# Mutating an antibody Fv against a Helicobacter DUF493 protein

The target is a DUF493 domain-containing protein from Helicobacter.

Target sequence: MENKNEIQYPCSWHYRIIGNSKNELIEAAFEIIEKEFIHTLGKESSGGKYHSINLEIDVETKEERDKIFADLQKDSRIKFVL

Starting Fv, numbered sequentially along each chain: VH: EVQLVESGGGLVQPGGSLRLSCAASGFTFSNRAMNWVRQAPGKGLEWVGQIRSKAKGYTTHYAESVKGRFTISRDDSKNSLYLQMNSLKTEDTAVYYCARGVDSDTGLIQYWGQGTTVTVSS VL: DIVMTQTPLSLSVTPGQPASISCKSSQSLVNSYGQNLLNWVLQKPGQSPQRLIYEADLRASGVPDRFSGSGSGTDFTLKISRVEAEDVGVYYCMQSLGNPTFGQGTKLEIK

Predicted complex (target, then binder):
């Protein structure tokens, strides 16, 4: 039996990006993600300091999935990627 | 820095043909939908058409006013967008802008070139 | 094609005063994800167009926060809270739900 936790591709993958500005988060996503994706507003931190945007993207390979994560993580407008 | 530089504009008689080019730099050209937008003298903006990325099969869409007369193409190896204009009419007189879009159903147009002028006149 | 109607077509504003531009579409601009695919574009005198607002209310990078967009469905508004001299130009709304179409443009001038 192969590894039962192995992800089958293509699949729908979710990221959560967190930062100080909703507009900048969405702008960064459009600049970084060069294929179709869905973005939805997530929860704010208590006090409203941080904003969260959920991203849903169909990925063809693990390499594509990991590259998107790395590119999101490098952007200075994005404080955290989950 | 994103740069879009149009060329190939000029004076042409009605019924003639002209080919516009757009040289792109500062981004991954092959991943973007590319657009042509025009502006007749003293008038507003009019979208001409679009070509999608390789990932979307290079599909094209055209405004009804140019369908059948204009053909959009791209050469990703040269980072170049083209507009072949045939059977030109005086109403095609305009500044033609090359414009970079997002390759998604949102249809967002993010960056615009400086334009090239086409004049169709007897 | 989706018809976009802007009002007013011309606007003369004293510096420091607000400005408001209306854009109406012939059909709803809401996509299947609930996003309003309405954009605002500015063309300053002698320049190429530049984007201002997308998805009705999202400011593009580098756009000052005195610009704001609002509305949904078929009725949209661009507001400038305090007009500055650099804001002169022609403002276009553009829908991107279908093949893009533009409003007629609104010329903003300083009086």
């Amino acid at each position: 039996m192969e590894n039962k936790n192995e992800i089958q591709y293509p699949c729908s993958w979710h990221y959560r990006i967190i930062g100080n500005s909703k507009n900048e988060l969405i702008e960064a996503a459009f600049e970084i993600i060069e294929k179709e994706f869905i973005h939805t507003l997530g929860k704010e931190s208590s006090g409203g300091k941080y904003h969260s945007i959920n991203l849903e993207i169909d990925v063809e390979t693990k390499e594509e999935r990991d590259k998107i994560f790395a590119d999101l993580q490098k952007d200075s407008r994005i404080k955290f990627v989950l | 820095e994103v740069q879009l530089v149009e060329s190939g504009g000029g004076l042409v008689q009605p019924g003639g043909s002209l080919r516009l080019s757009c040289a792109a730099s500062g981004f991954t050209f092959s991943n973007r939908a590319m657009n042509w937008v025009r502006q007749a003298p003293g008038k507003g903006l009019e979208w001409v058409g679009q070509i999608r990325s390789k990932a979307k099969g290079y599909t094209t869409h055209y405004a009804e006013s140019v369908k059948g007369r204009f053909t959009i193409s791209r050469d990703d190896s040269k980072n170049s967008l083209y507009l072949q204009m045939n059977s030109l009419k005086t109403e095609d007189t305009a500044v033609y802008y090359c414009a970079r879009g997002v390759d998604s159903d949102t249809g967002l147009i993010q960056y615009w070139g400086q334009g090239t002028t086409v004049t169709v006149s007897s | 094609d989706i018809v976009m109607t802007q009002t007013p077509l011309s606007l003369s504003v004293t510096p420091g005063q607000p400005a408001s531009i209306s854009c109406k579409s012939s059909q709803s601009l809401v996509n299947s994800y609930g996003q309003n695919l309405l954009n605002w574009v500015l063309q300053k005198p002698g320049q190429s167009p530049q984007r201002l607002i997308y998805e009705a209310d999202l400011r593009a990078s580098g756009v000052p926060d005195r610009f704001s967009g609002s509305g949904s469905g078929t009725d949209f508004t661009l507001k400038i809270s305090r007009v500055e001299a650099e804001d002169v130009g022609v403002y276009y709304c553009m829908q991107s739900l279908g093949n893009p179409t533009f409003g007629q443009g609104t010329k903003l001038e300083i009086k």

All structures and binding outcomes here are computational predictions, and none comes from an assay.

## Trial 1: VH N31K, VH K56Q and VL E55H

This variant ranks far worse than its parent, the starting Fv. In the parent, VH Asn31 hydrogen-bonds to target Glu34, VH Lys56 forms a salt bridge with target Glu36, and VL Glu55 hydrogen-bonds to target His39. Disturbing these polar pairings together may explain the drop, but the model cannot place the variant reliably, so its contacts are unknown.

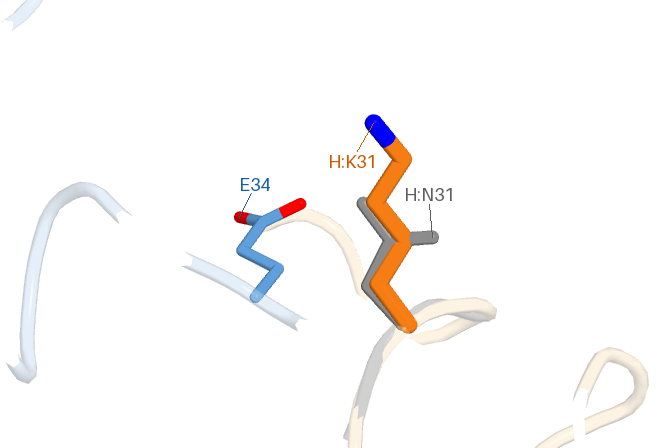
VH N31K overlaid on the parent's pose near target Glu34, with the old side chain gray, the new one orange and the target blue. Each close-up shows one of several predicted models, with close polar atoms joined by dashes; a bond that most other predictions lack is treated as absent in the text.

## Trial 2: VH N31R, VH R32E and VL L58Y

The mutations are predicted to impair binding severely. VH Arg32 pairs with target Glu34 and hydrogen-bonds to the backbone of target Glu31, so a glutamate there could replace attraction with repulsion. The VH Asn31 hydrogen bond is also at risk, and tyrosine adds bulk where VL Leu58 meets target Ile26. No dependable pose emerges to separate these possibilities.

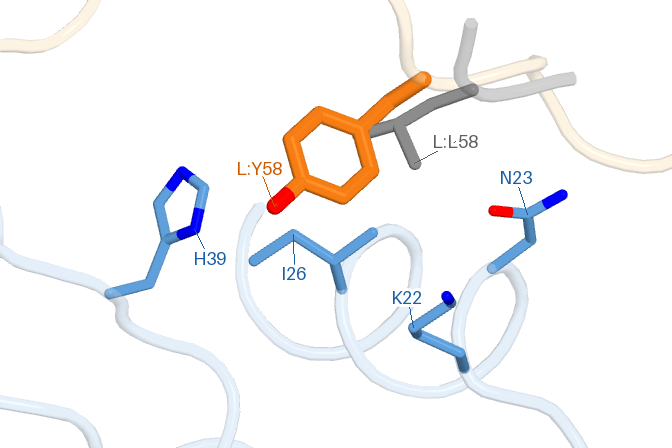
VL L58Y beside target Lys22, Asn23, Ile26 and His39.

## Trial 3: VH T28N, VH R32H and VL Y54R

The result is a poorer predicted binder, with an uncertain pose. In the parent, VL Tyr54 lies against target Ile26, Glu27 and Phe30 and hydrogen-bonds to Glu27. Arginine may suit this partly nonpolar helix face less well than a ring. Histidine probably cannot maintain the VH Arg32 salt bridge, while VH Thr28 only grazes target Glu34.

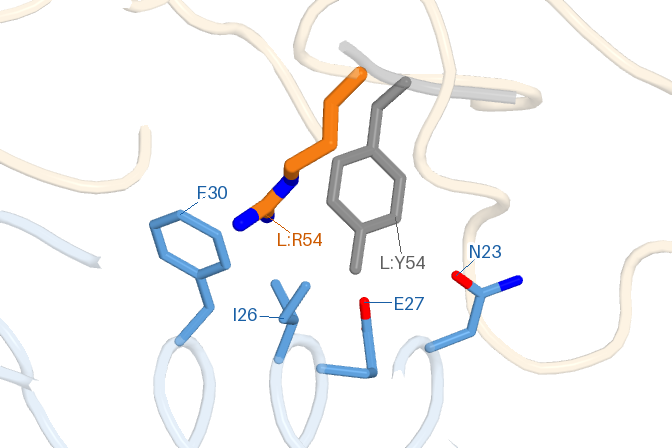
VL Y54R with target Asn23, Ile26, Glu27 and Phe30.

## Trial 4: VH S104N, VL Y54F and VL L58T

The modelled interaction gets weaker. Phenylalanine keeps the VL Tyr54 ring but lacks the hydroxyl that bonds to target Glu27. The other mutations alter VH Ser104, which rests on target Glu36, and shorten VL Leu58 beside target Ile26. Any could contribute, and the new pose is too uncertain to interpret.

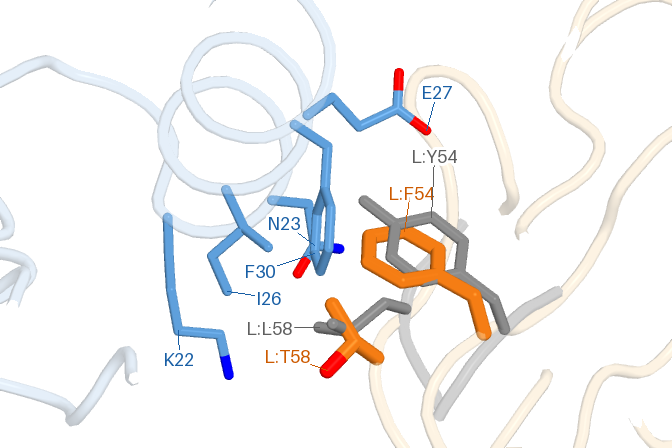
VL Y54F and L58T near target Ile26, Glu27 and Phe30.

## Trial 5: VH Y111R, VL Q35R and VL Y54N

By the model, this design is less likely to bind. Asparagine removes the VL Tyr54 ring from the target helix, and arginine replaces VL Gln35, a hydrogen-bond partner of target His39. VH Tyr111 has only marginal contact with target Glu31. Lost packing is a plausible cause, though there is no reliable pose to check.

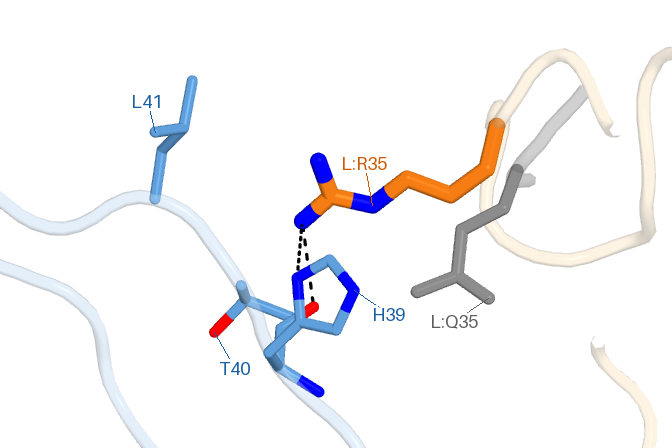
VL Q35R next to target His39, Thr40 and Leu41.

## Trial 6: VH T28R, R32E and V102A

This combination ranks worse. It again reverses the charge of VH Arg32 near target Glu34, and it trims VH Val102, which sits against target Phe30. Arginine at VH 28 might offer Glu34 another partner, but the variant cannot be positioned with confidence and no such rescue is established.

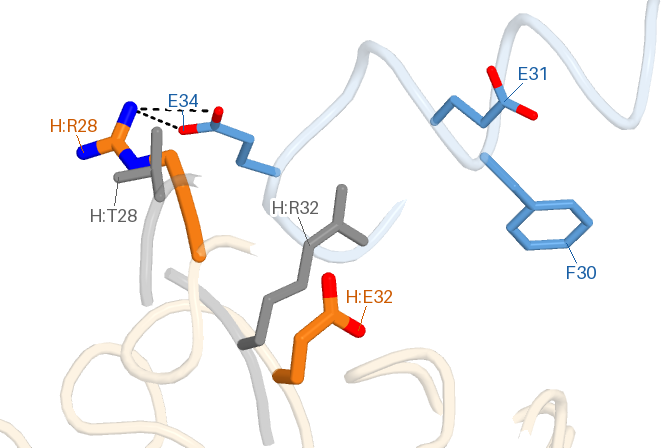
VH R32E and T28R with target Phe30, Glu31 and Glu34.

## Trial 7: VH Q110K

This single mutation is predicted to improve binding, and the variant becomes the parent. VH Gln110 skims target Glu27 and Phe30, while the lysine skims only Glu27. Opposite charges may help, but so light a contact does not fully explain the gain.

The pose also shifts. VH Arg32 loses its salt bridge to target Glu34 and its bond to target Glu31, while VH Asn31 gains hydrogen bonds to the target backbone at Glu34 and Glu36.

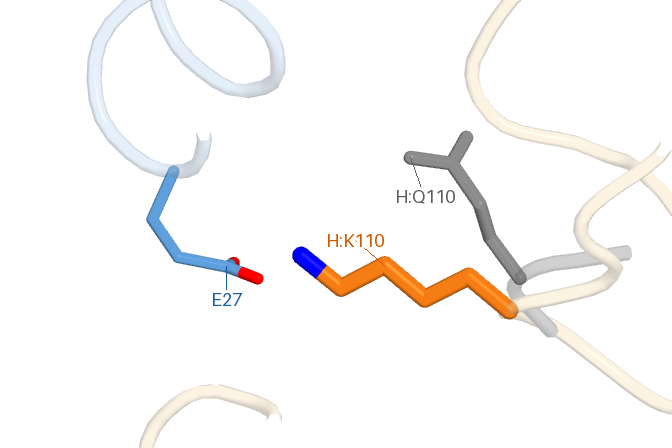
VH Q110K near target Glu27, with the old binder overlaid on the new pose.

## Trial 8: VH R32N, VH D105G and VL L58H

The variant is a much poorer predicted binder. In the shifted parent, VH Arg32 bonds to the backbone of target Ile33 and Lys35, VH Asp105 touches target Ile38, and VL Leu58 meets target Lys22 and Asn23. Asparagine may be too short to replace the arginine, and glycine may loosen CDR-H3, though no trustworthy pose supports either idea.

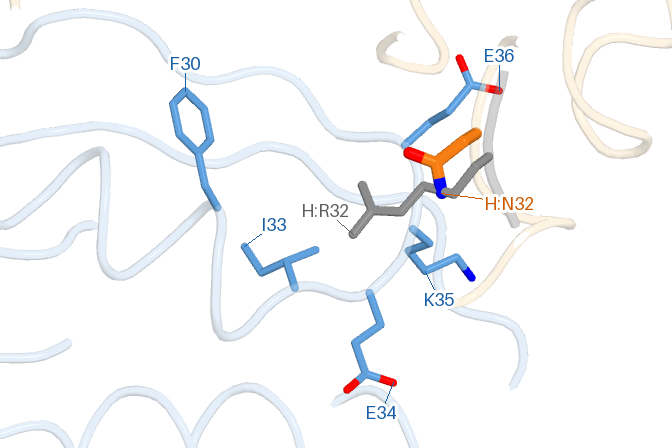
VH R32N overlaid on the parent's pose, near target Ile33, Glu34 and Lys35.

## Trial 9: VH R32Y, D103L and D105H

The modelled interaction gets much stronger, and all three mutations carry forward. In the parent, VH Asp103 touches target Phe37 and hydrogen-bonds to His39. Leucine instead lies along the target loop from Glu34 to Phe37. Both VH Leu103 and His105 form backbone-to-backbone hydrogen bonds with target Phe37, and His105 contacts target Ile38 and His39.

VH Tyr32 gives up the arginine's backbone bonds and only brushes target Phe30. Elsewhere, VH Ser104 gains packing against target Phe30 and Phe37, and VH Lys56 regains its salt bridge to target Glu36. Removing two negative charges may let CDR-H3 settle against this acidic target, but no single mutation can take the credit.

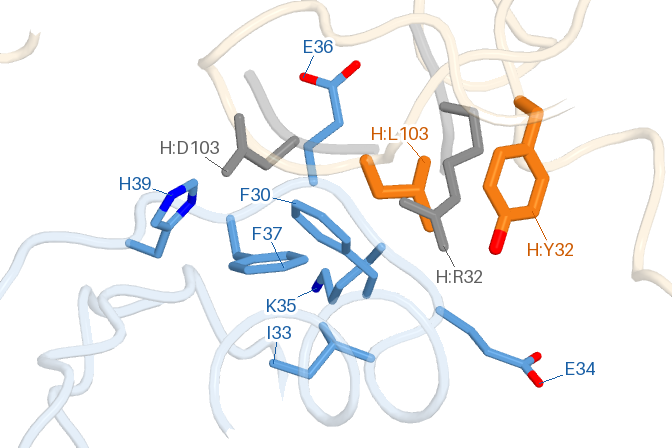
VH D103L and R32Y with target Phe30, the Ile33 to Phe37 loop and His39.

## Trial 10: VH L108Q, VL N36T and VL L97K

Predicted binding is essentially unchanged, so the parent stays. Glutamine at VH 108 rests on target Phe30 as leucine does, suggesting some tolerance for a polar tip. Neither VL position makes a consistent target contact before or after.

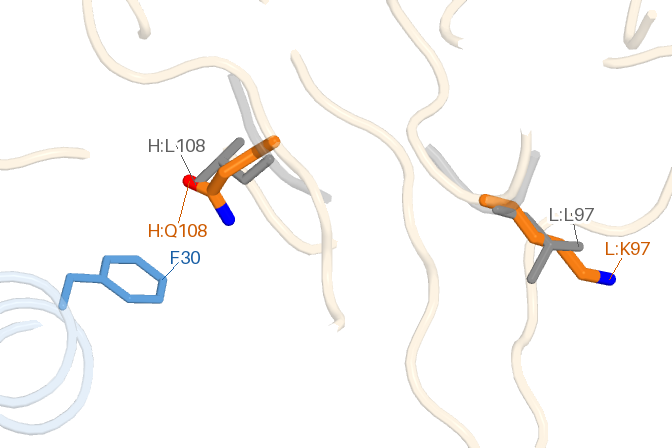
VH L108Q and VL L97K, shown with target Phe30.

## Trial 11: VH V102T, VH L103N and VL Q35N

This design ranks far below the parent. VH Thr102 retains little of valine's contact with target Phe30, and the shorter VL Asn35 loses the hydrogen bond to the backbone of target His39. VH Asn103 keeps the backbone bond to target Phe37 and adds others to Phe30 and Ile33, but no longer packs against Glu34 or Glu36.

The salt bridges from VH Lys56 to target Glu36 and VH Lys110 to target Glu27 also disappear. The new polar contacts apparently do not make up for these losses.

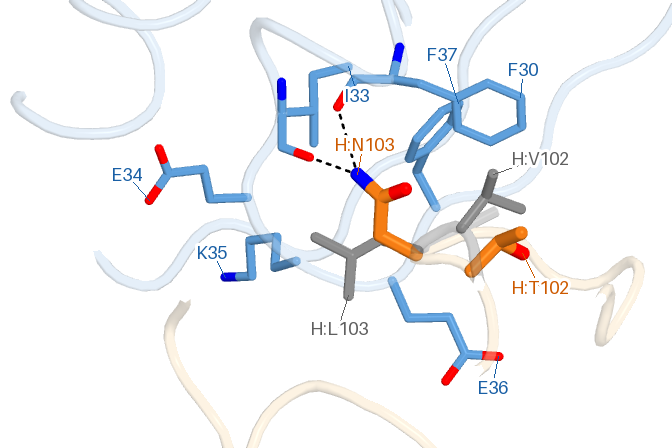
VH L103N and V102T beside target Phe30 and the Ile33 to Phe37 loop.

## Trial 12: VH K56R, G107S and L108Q

Together these give a better predicted binder, which becomes the parent. VH Arg56 preserves lysine's packing and salt bridge with target Glu36, VH Gln108 stays against target Phe30, and VH 107 still has no stable target contact. VL Tyr54 gains packing against target Glu27. These small differences do not clearly explain the gain or identify its source.

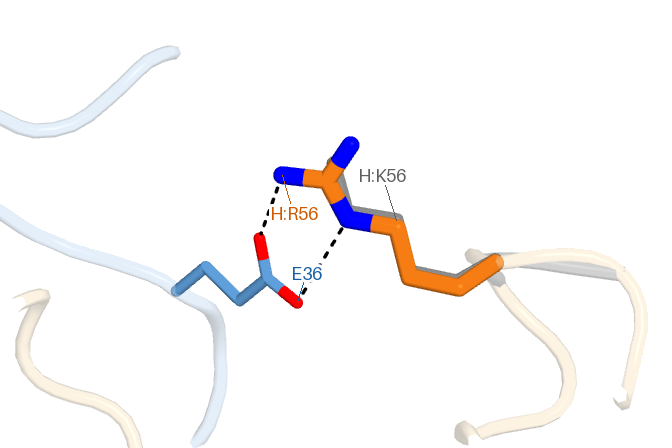
VH K56R beside target Glu36.

## Trial 13: VL Y33F

The variant ranks about level with the parent and is not kept. Either ring lies against target Ile38 and Thr40, which suggests that the hydroxyl contributes little here.

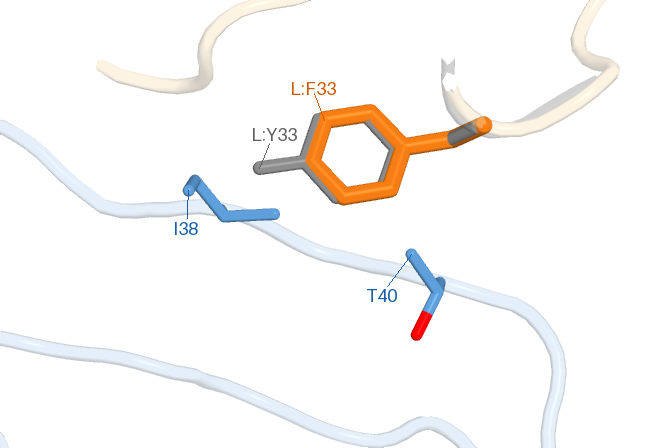
VL Y33F with target Ile38 and Thr40.

## Trial 14: VH L103N, Q108E and K110A

The model finds this variant far less likely to bind. VH Ala110 cannot form lysine's salt bridge to target Glu27, and VL Arg51 loses its bridge to the same residue. VH Glu108 and Val102 both lose packing against target Phe30. VH Asn103 again adds bonds to the target backbone while covering less of the loop. The more negative CDR-H3 probably suits this acidic surface poorly.

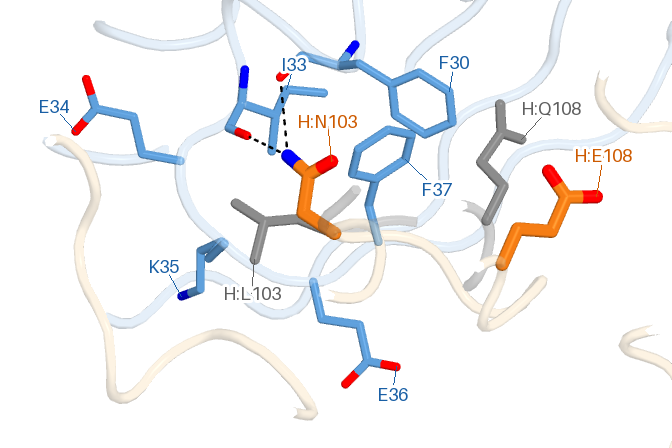
VH L103N and Q108E near target Phe30 and the Ile33 to Phe37 loop.

## Trial 15: VH L103N, H105N and K110Q

The modelled interaction becomes much weaker. Neutral VH Gln110 loses the salt bridge to target Glu27. VH Asn105 trades the backbone pairing with target Phe37 for a bond to the His39 backbone, and VH Asn103 bonds to the target loop's backbone but loses packing on Glu34 and Glu36. Every variant with L103N ranks far worse, although none tests it alone.

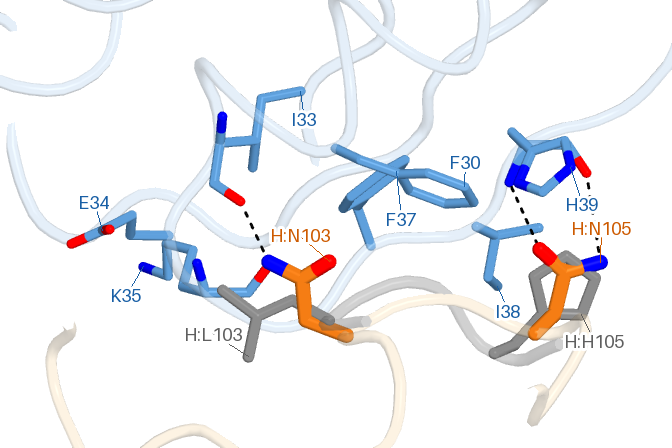
VH L103N and H105N with target Ile33, Lys35, Phe37, Ile38 and His39.

## The final design and what this target wants

The best design comes from trial 12 and ranks far better than the start. It carries VH R32Y, K56R, D103L, D105H, G107S, L108Q and Q110K, with VL unchanged.

Final sequence: VH: EVQLVESGGGLVQPGGSLRLSCAASGFTFSNYAMNWVRQAPGKGLEWVGQIRSKARGYTTHYAESVKGRFTISRDDSKNSLYLQMNSLKTEDTAVYYCARGVLSHTSQIKYWGQGTTVTVSS VL: DIVMTQTPLSLSVTPGQPASISCKSSQSLVNSYGQNLLNWVLQKPGQSPQRLIYEADLRASGVPDRFSGSGSGTDFTLKISRVEAEDVGVYYCMQSLGNPTFGQGTKLEIK

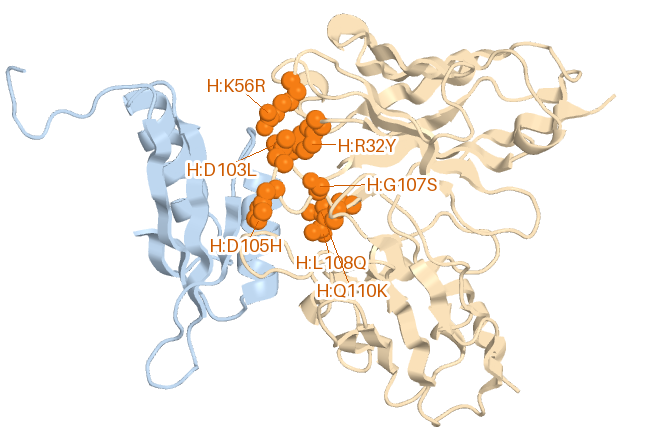
The final complex, with the target pale blue, the binder pale orange and side chains that differ from the start as orange spheres.

The predictions favor a CDR-H3 that lies along target Glu34 to His39, with leucine at VH 103 and histidine at VH 105 pairing with the Phe37 backbone. Target Phe30 is covered by VH Val102, Ser104 and an uncharged leucine or glutamine at VH 108. Positive side chains meet the surrounding acids: VH Lys110 and VL Arg51 at target Glu27, and arginine or lysine at VH 56 at target Glu36.

On VL, the favored designs keep Tyr54 against the target helix, an aromatic ring at 33 against target Ile38 and Thr40, and Gln35 and Glu55 as hydrogen-bond partners for target His39.

The predictions argue against acidic residues at VH 103, 105 and 108, removing the positive charge at VH 110, and exchanging nonpolar packing at VH 102 and 103 for small polar side chains. Most of these preferences come from combined mutations, so they are less certain for any one position.